The target is an HPt (histidine phosphotransfer) domain-containing protein from Paracoccaceae. Its binding site is a largely helical surface where acidic side chains border a hydrophobic patch, with the chain's tail running alongside.

Target sequence: MAAITRLEPSESIAVDCSAVATLFRTHGSLLAEDVLMGHVEQITDRIAALDAAIGTPGCAPIAETARMLSGLATEIGLTSLAHTLTAVAQAETAGNHAAVPALWNRVKRIGDLSLVRLWDMPQLRM

The starting design is a 66-residue minibinder that meets this site with two helices: NREREREREREKERLKKLIRELWRLYREVYEEYVASGGDEDLEELLEEIHQKIKEAFVELIEVARQ

The predicted pose of the binder on its target:
Amino acid sequence: MAAITRLEPSESIAVDCSAVATLFRTHGSLLAEDVLMGHVEQITDRIAALDAAIGTPGCAPIAETARMLSGLATEIGLTSLAHTLTAVAQAETAGNHAAVPALWNRVKRIGDLSLVRLWDMPQLRM
Amino acid sequence: NREREREREREKERLKKLIRELWRLYREVYEEYVASGGDEDLEELLEEIHQKIKEAFVELIEVARQ
């Protein structure tokens, strides 16, 4: 790369505001906030942990963790993140190990953008 | 690296607490905003608190990556 790091083209980040609305309707405001923060914490911590592990020789399969994180992302409306996490799991399960690194880089990029975008959802701005 | 990990966990816990406190403040101010019929000063305060929540959250993500 020249003096400027070349970034991936901007990707559309899809979020599902109805998922957050459902969370608040189901739990009430205080519990929904705790559940939301818990999901955010798990997604953030687990992506960082998987990123460290993937660079290590002999890394255990990540598909089960990626599917679990996809479920957490879905529950809080992070649809693009959930789809990309599922694609990682599907690639690994199918033995398409060559695809996993690129898909994982997408998870990290989409994850950062999605987690920040979360706070622009109407239920969190009121 | 145990000491670095402990520092990182303390910083994450500090940021989580800050975000929860800001979120609570946001909702309290929002109740006053509604009661006032849309007071412009309270609306500005709400936006400031929201921006601080986003900043703290970005910081939390950055700490979690270290």
């Amino acid at each position: 790369m020249a003096a400027i790091t070349r970034l991936e083209p901007s990707e559309s980040i899809a979020v599902d505001c109805s998922a957050v609305a459902t969370l608040f309707r189901t739990h009430g405001s205080l519990l929904a906030e705790d559940v939301l923060m818990g999901h955010v914490e798990q997604i953030t911590d687990r992506i960082a942990a998987l990123d460290a592990a993937i660079g290590t020789p002999g890394c255990a399969p990540i598909a089960e963790t990626a599917r679990m994180l996809s479920g957490l992302a879905t529950e809080i409306g992070l649809t693009s993140l959930a789809h990309t996490l599922t694609a990682v799991a599907q690639a690994e399960t199918a033995g398409n190990h060559a695809a996993v690194p690129a898909l994982w880089n997408r998870v990290k990029r989409i994850g950062d953008l999605s987690l920040v975008r979360l706070w622009d959802m109407p239920q969190l701005r009121m | 690296n145990r000491e670095r990990e402990r520092e990182r966990e303390r910083e994450k816990e500090r940021l989580k607490k800050l975000i929860r406190e800001l979120w609570r403040l946001y909702r309290e101010v929002y109740e006053e905003y509604v009661a006032s019929g849309g007071d412009e000063d309270l609306e500005e305060l709400l936006e400031e608190i929201h921006q601080k929540i986003k900043e703290a959250f970005v910081e939390l993500i950055e700490v979690a990556r270290q």

Every structure and outcome here is a prediction, with no measured affinity behind it. Each round alters the baseline, the best design so far.

What happens on changing binder arginine 65 to valine? This arginine, at the end of the second helix, forms a salt bridge with target Asp112.

Result: The substitution is predicted to be harmful. The binder can no longer be placed reliably, perhaps because a short, uncharged valine cannot pair with the aspartate.

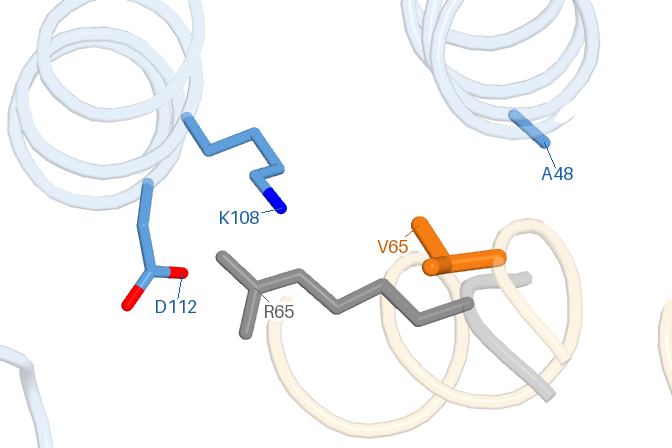
Arginine 65 to valine near target Lys108 and Asp112, with the old side chain gray, the new one orange and target residues blue. Each close-up shows one of several predicted models, with close polar atoms joined by dashes; the discussion ignores those that don't recur across predictions.

What about isoleucine 61 to proline together with arginine 65 to asparagine? Binder Ile61 rests against target Leu115, a turn before the Asp112 salt bridge.

Result: The pair is predicted to be harmful, leaving the binding position uncertain. Proline tends to break helices and asparagine lacks a charge, so either could be responsible.

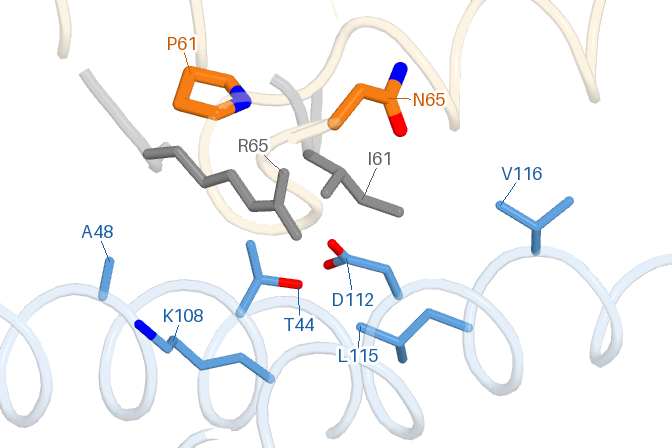
Isoleucine 61 to proline and arginine 65 to asparagine, overlaid on the earlier pose near target Asp112 and Leu115.

How does lysine 54 to aspartate fare? This second-helix lysine lies against target Trp119 and pairs with target Asp120.

Result: Predicted to be harmful, it yields no dependable model of the complex. The reversed charge probably turns attraction to Asp120 into repulsion.

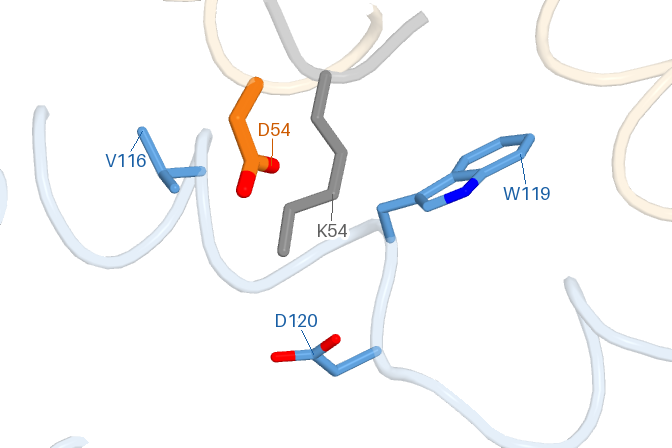
Lysine 54 to aspartate beside target Val116, Trp119 and Asp120.

Next door, what does isoleucine 53 to tryptophan do? Binder Ile53 also leans on target Trp119.

Result: This is predicted to be harmful, and no clear arrangement emerges. The large indole ring may not fit beside the target's own.

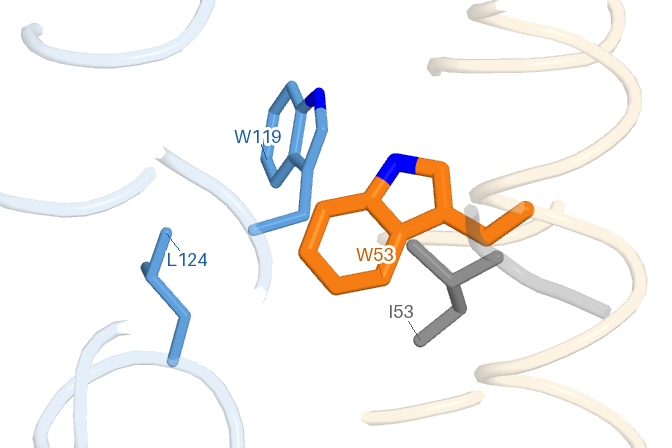
Isoleucine 53 to tryptophan near target Trp119 and Leu124.

In the first helix, what comes of lysine 17 to glutamine? Binder Lys17 has no lasting contact with the target.

Result: The change is predicted to be harmless. Glutamine stays clear of the target too, which likely explains the indifference. The baseline keeps its lysine.

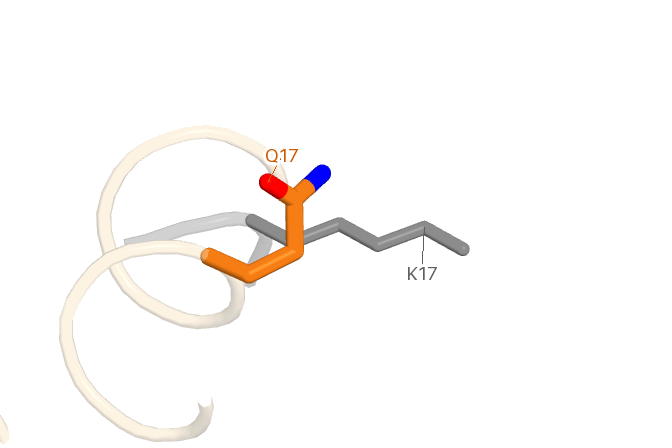
Lysine 17 to glutamine, with no target residue near enough to draw.

Suppose we combine tryptophan 23 to tyrosine with phenylalanine 57 to tryptophan? From the first helix, Trp23 covers target Glu33, Leu36, Met37, Trp119 and Leu124. From the second, Phe57 meets target Val40, Leu115 and Trp119.

Result: Together they are predicted to be harmful, and the binder's placement becomes doubtful. Crowding at 57 is plausible, but this round cannot separate the substitutions.

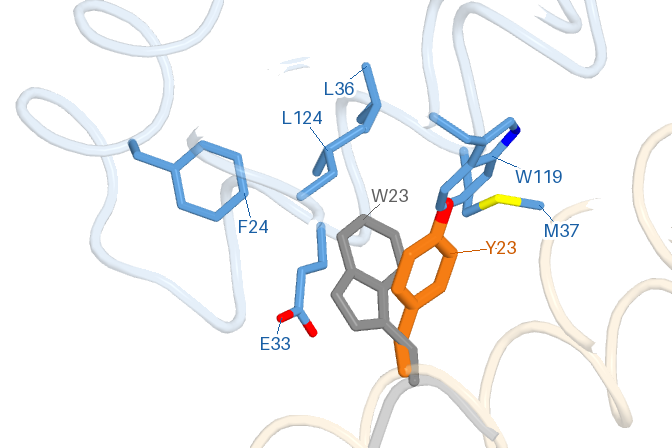
Tryptophan 23 to tyrosine, overlaid on the earlier pose near target Glu33, Met37, Trp119 and Leu124.

What follows from arginine 20 to isoleucine? Binder Arg20 bridges target Asp34 and Glu41 while lying across Met37.

Result: A harmful effect is predicted, with no trustworthy pose. Isoleucine might suit the methionine, but it offers the acids nothing, which probably matters more.

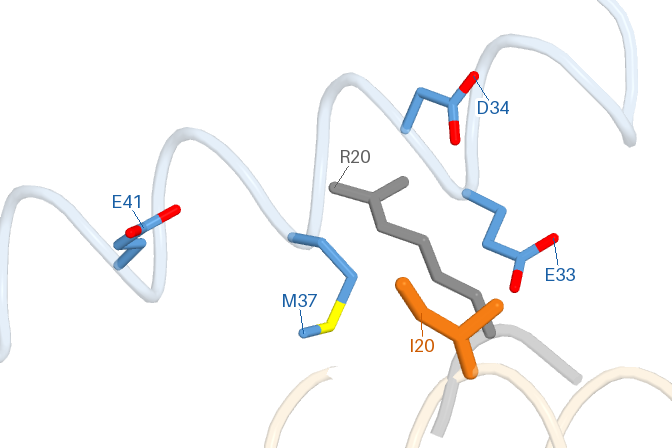
Arginine 20 to isoleucine among target Asp34, Met37 and Glu41.

What if tryptophan 23 to tyrosine comes with isoleucine 53 to valine? Both original residues touch target Trp119, and Trp23 spreads onto Glu33, Leu36, Met37 and Leu124.

Result: The combination is predicted to be helpful and becomes the baseline. Tyr23 sits against target Glu33, Trp119 and Leu124 and hydrogen-bonds to the Leu124 backbone. Val53 stays on Trp119, and binder Ile61 picks up target Asp112. The new hydrogen bond may help secure the target's tail, though neither substitution has been tested alone.

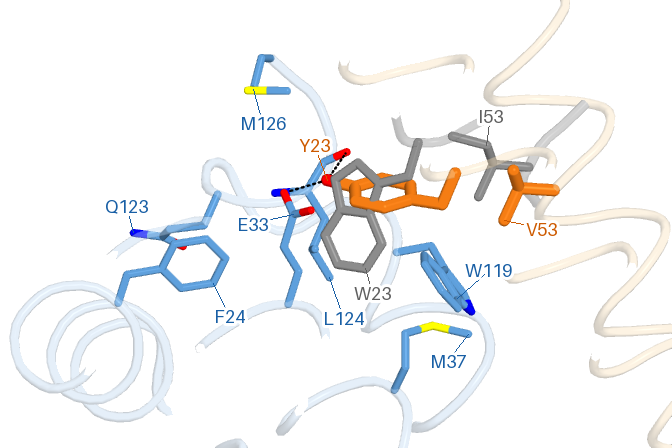
Tryptophan 23 to tyrosine and isoleucine 53 to valine, with target Glu33, Met37, Trp119 and Leu124.

From here, what do valine 53 to isoleucine and valine 58 to alanine do together? Binder Val53 contacts target Trp119, while Val58 only grazes target Val116.

Result: They are predicted to be severely harmful, and the complex cannot be modelled with confidence. Either substitution could be the cause.

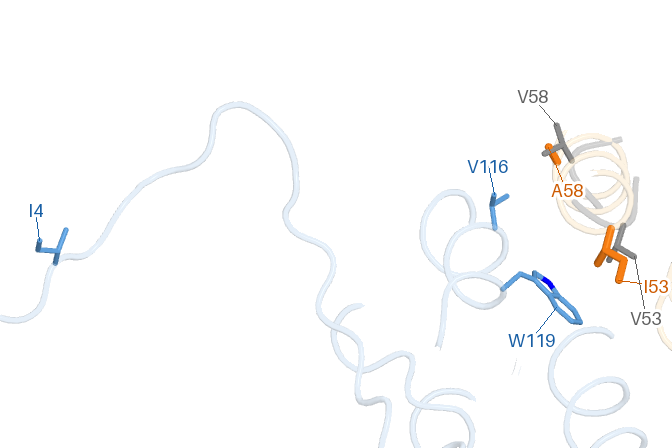
Valine 53 to isoleucine and valine 58 to alanine near target Ile4, Val116 and Trp119.

And valine 58 to alanine alone? The valine's only link to the target is that brush with Val116.

Result: This too is predicted to be severely harmful, again without a reliable pose, so it is enough to account for the previous loss. Such a faint contact does not explain so large an effect.

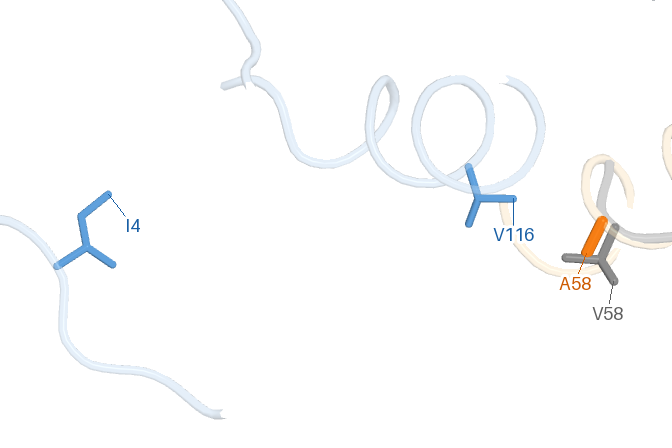
Valine 58 to alanine near target Ile4 and Val116.

Where does phenylalanine 57 to glutamine lead? In the current baseline, the ring nestles against target Val40, Leu115 and Val116.

Result: The substitution is predicted to be strongly helpful, and it joins Tyr23 and Val53 in the baseline. Gln57 lies along target Leu115, Val116 and Trp119 and hydrogen-bonds to Trp119. Nearby, binder His50 gains a hydrogen bond to target Asp120, Lys54 reaches Val116, and Ile61 meets Leu115. A slimmer side chain with a polar tip seems to let the second helix settle more snugly.

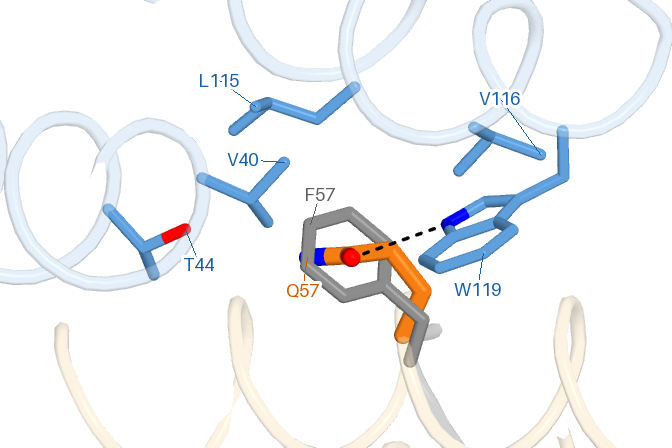
Phenylalanine 57 to glutamine among target Val40, Leu115, Val116 and Trp119.

What of glutamate 7 to alanine with arginine 27 to lysine? In the first helix, Glu7 has no regular target partner, while Arg27 pairs with target Glu33 and touches Met126.

Result: The pair is predicted to be harmless, and the baseline stands. Ala7 remains out of contact. Lys27 keeps the salt bridge and hydrogen-bonds to the Met126 backbone, while binder Tyr26 shifts its backbone partner from target Met126 to Arg125. Either positive side chain apparently serves at 27.

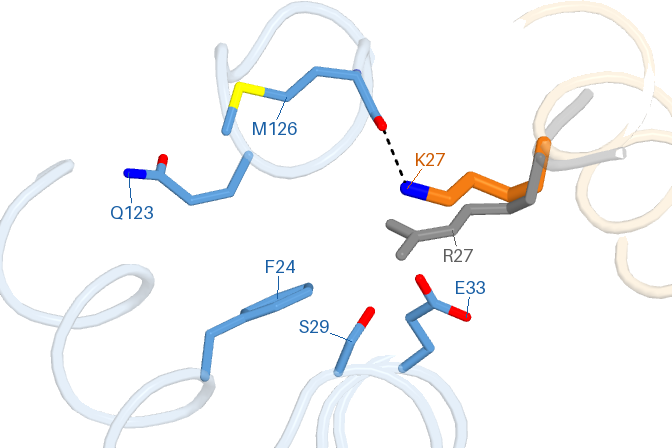
Arginine 27 to lysine near target Glu33 and Met126.

How about arginine 24 to methionine plus glutamine 57 to serine? Binder Arg24 makes no persistent target contact, whereas Gln57 touches target Leu115 and Val116 and hydrogen-bonds to Trp119.

Result: This variant is predicted to be harmful. Met24 finds no partner, and Ser57 keeps the hydrogen bond but loses the packing. Binder Val58 settles on target Val116, Lys54 leaves Trp119, and binder Glu13 comes near the like-charged target Asp45. Serine is probably too short, although Met24 cannot be ruled out.

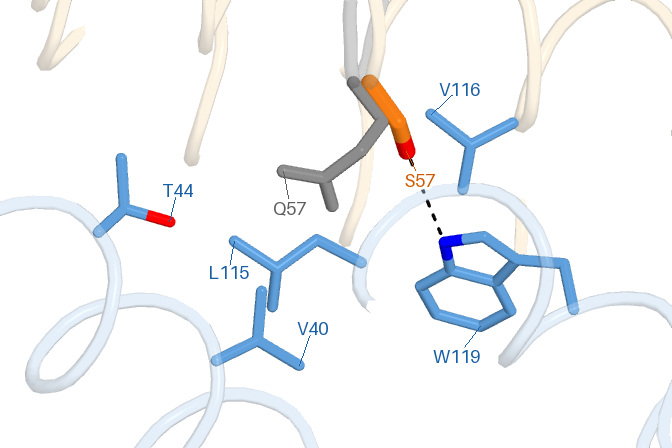
Glutamine 57 to serine near target Leu115, Val116 and Trp119.

What do we get from arginine 20 to glutamine with tyrosine 30 to histidine? Binder Arg20 spans target Asp34, Met37 and Glu41, and Tyr30 rests on target Met126.

Result: The prediction is that they are harmful. Gln20 still touches Met37 and hydrogen-bonds to Asp34, but the salt bridges are gone. His30 stays on Met126, while binder Tyr26 loses its bond to that residue's backbone. The missing charge is the likelier cause, echoing isoleucine at 20, though His30 may contribute.

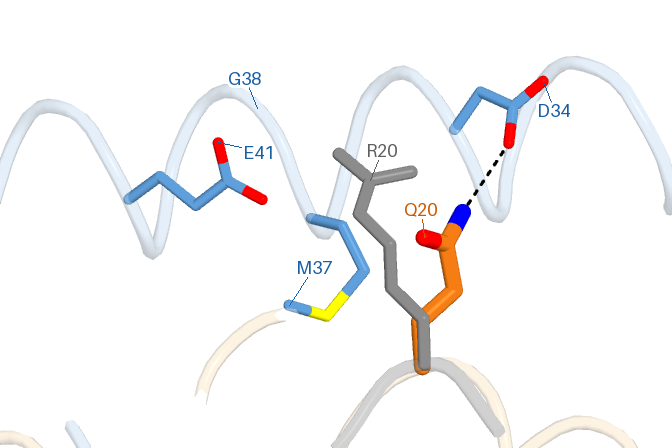
Arginine 20 to glutamine beside target Asp34, Met37 and Glu41.

What happens with lysine 16 to asparagine and arginine 65 to tryptophan? Binder Lys16 lies against target Glu41 and pairs with Asp45. Arg65 lies against target Lys108 and pairs with Asp112.

Result: These substitutions are predicted to be harmful. Asn16 retains only the Glu41 contact. Trp65 spreads over target Ile47, Ala48, Lys108, Gly111, Asp112 and Leu115 and hydrogen-bonds to the Thr44 backbone. Binder Val58 gains target Val116, while Lys54 loses Trp119. The broader packing seems not to repay the lost salt bridges, though we cannot say which loss matters more.

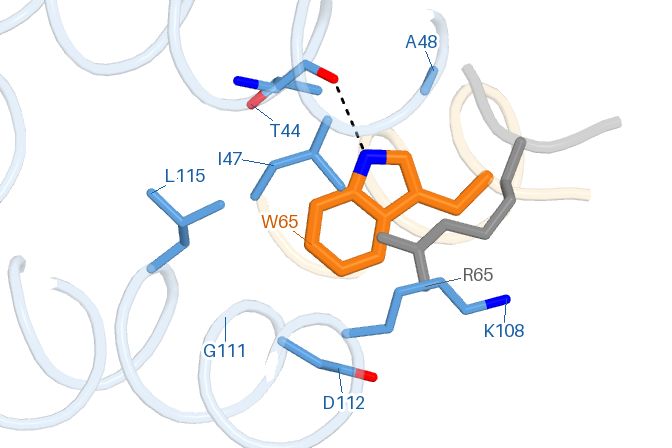
Arginine 65 to tryptophan among target Thr44, Ile47, Lys108, Asp112 and Leu115.

What does valine 53 to isoleucine do by itself? Binder Val53 sits against target Trp119.

Result: It is predicted to be harmless, and the baseline keeps valine. Ile53 makes the same contact, and binder Tyr26 trades the target's Met126 backbone for that of Arg125. This hints that Tyr23 drove the earlier joint gain, although the neighboring residues have changed since.

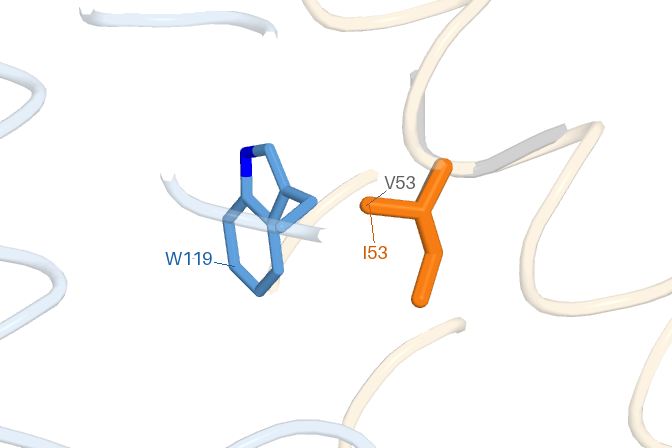
Valine 53 to isoleucine beside target Trp119.

And valine 58 to alanine in the present baseline? The valine still just skims target Val116.

Result: This time the substitution is predicted to be harmless, though it is not adopted. Ala58 also skims Val116, and binder Lys54 slips off target Trp119. Gln57 is the only sequence difference from the earlier test, so it may steady the interface enough to tolerate alanine.

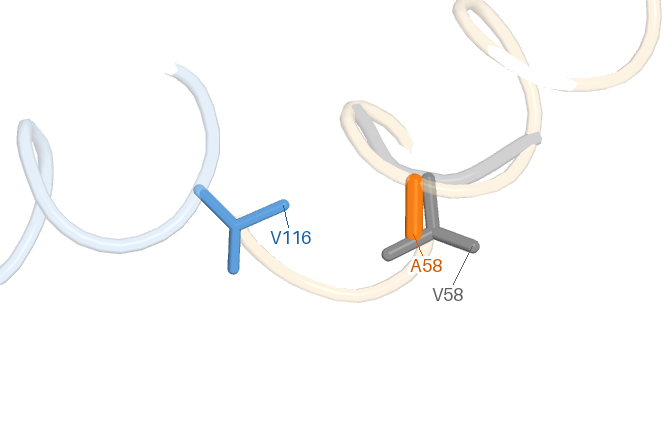
Valine 58 to alanine beside target Val116.

The best design overall carries tryptophan 23 to tyrosine, isoleucine 53 to valine and phenylalanine 57 to glutamine. It is predicted to be much better than the start, with a confidently modelled interface.

Final sequence: NREREREREREKERLKKLIRELYRLYREVYEEYVASGGDEDLEELLEEIHQKVKEAQVELIEVARQ

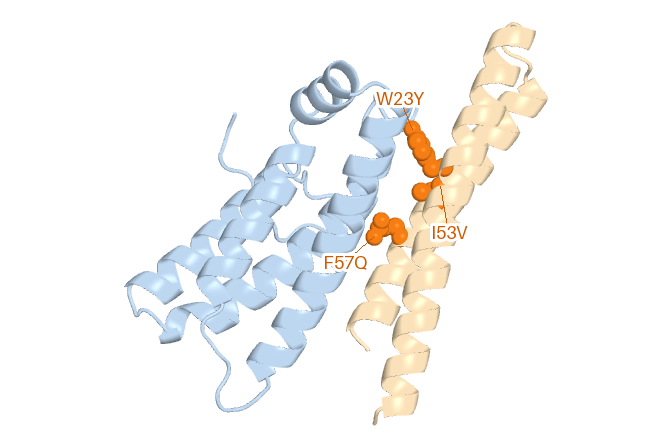
The whole final complex, with the target pale blue, the binder pale orange and side chains that differ from the start as orange spheres.

So what does this target want from a binder? The predictions favor a close fit around target Trp119: a modest aliphatic side chain such as valine or isoleucine at binder 53, and glutamine at 57, long enough to pack and able to hydrogen-bond. Tyrosine at 23 appears suited to reaching the Leu124 backbone, while binder Tyr26, Tyr30 and Glu47 also engage the target's tail and Ile61 covers its Leu115.

Around this center, the predictions favor positive charges facing the target's acids: binder Arg20 for Asp34 and Glu41, Lys54 for Asp120, Arg65 for Asp112, arginine or lysine at 27 for Glu33, and, less certainly, Lys16 for Asp45. They argue against removing or reversing those charges, against tryptophan at 53, and probably against bulky rings or very short side chains at 57 and proline at 61. Valine is the safer choice at 58, where tolerance of alanine depends on the neighboring residue.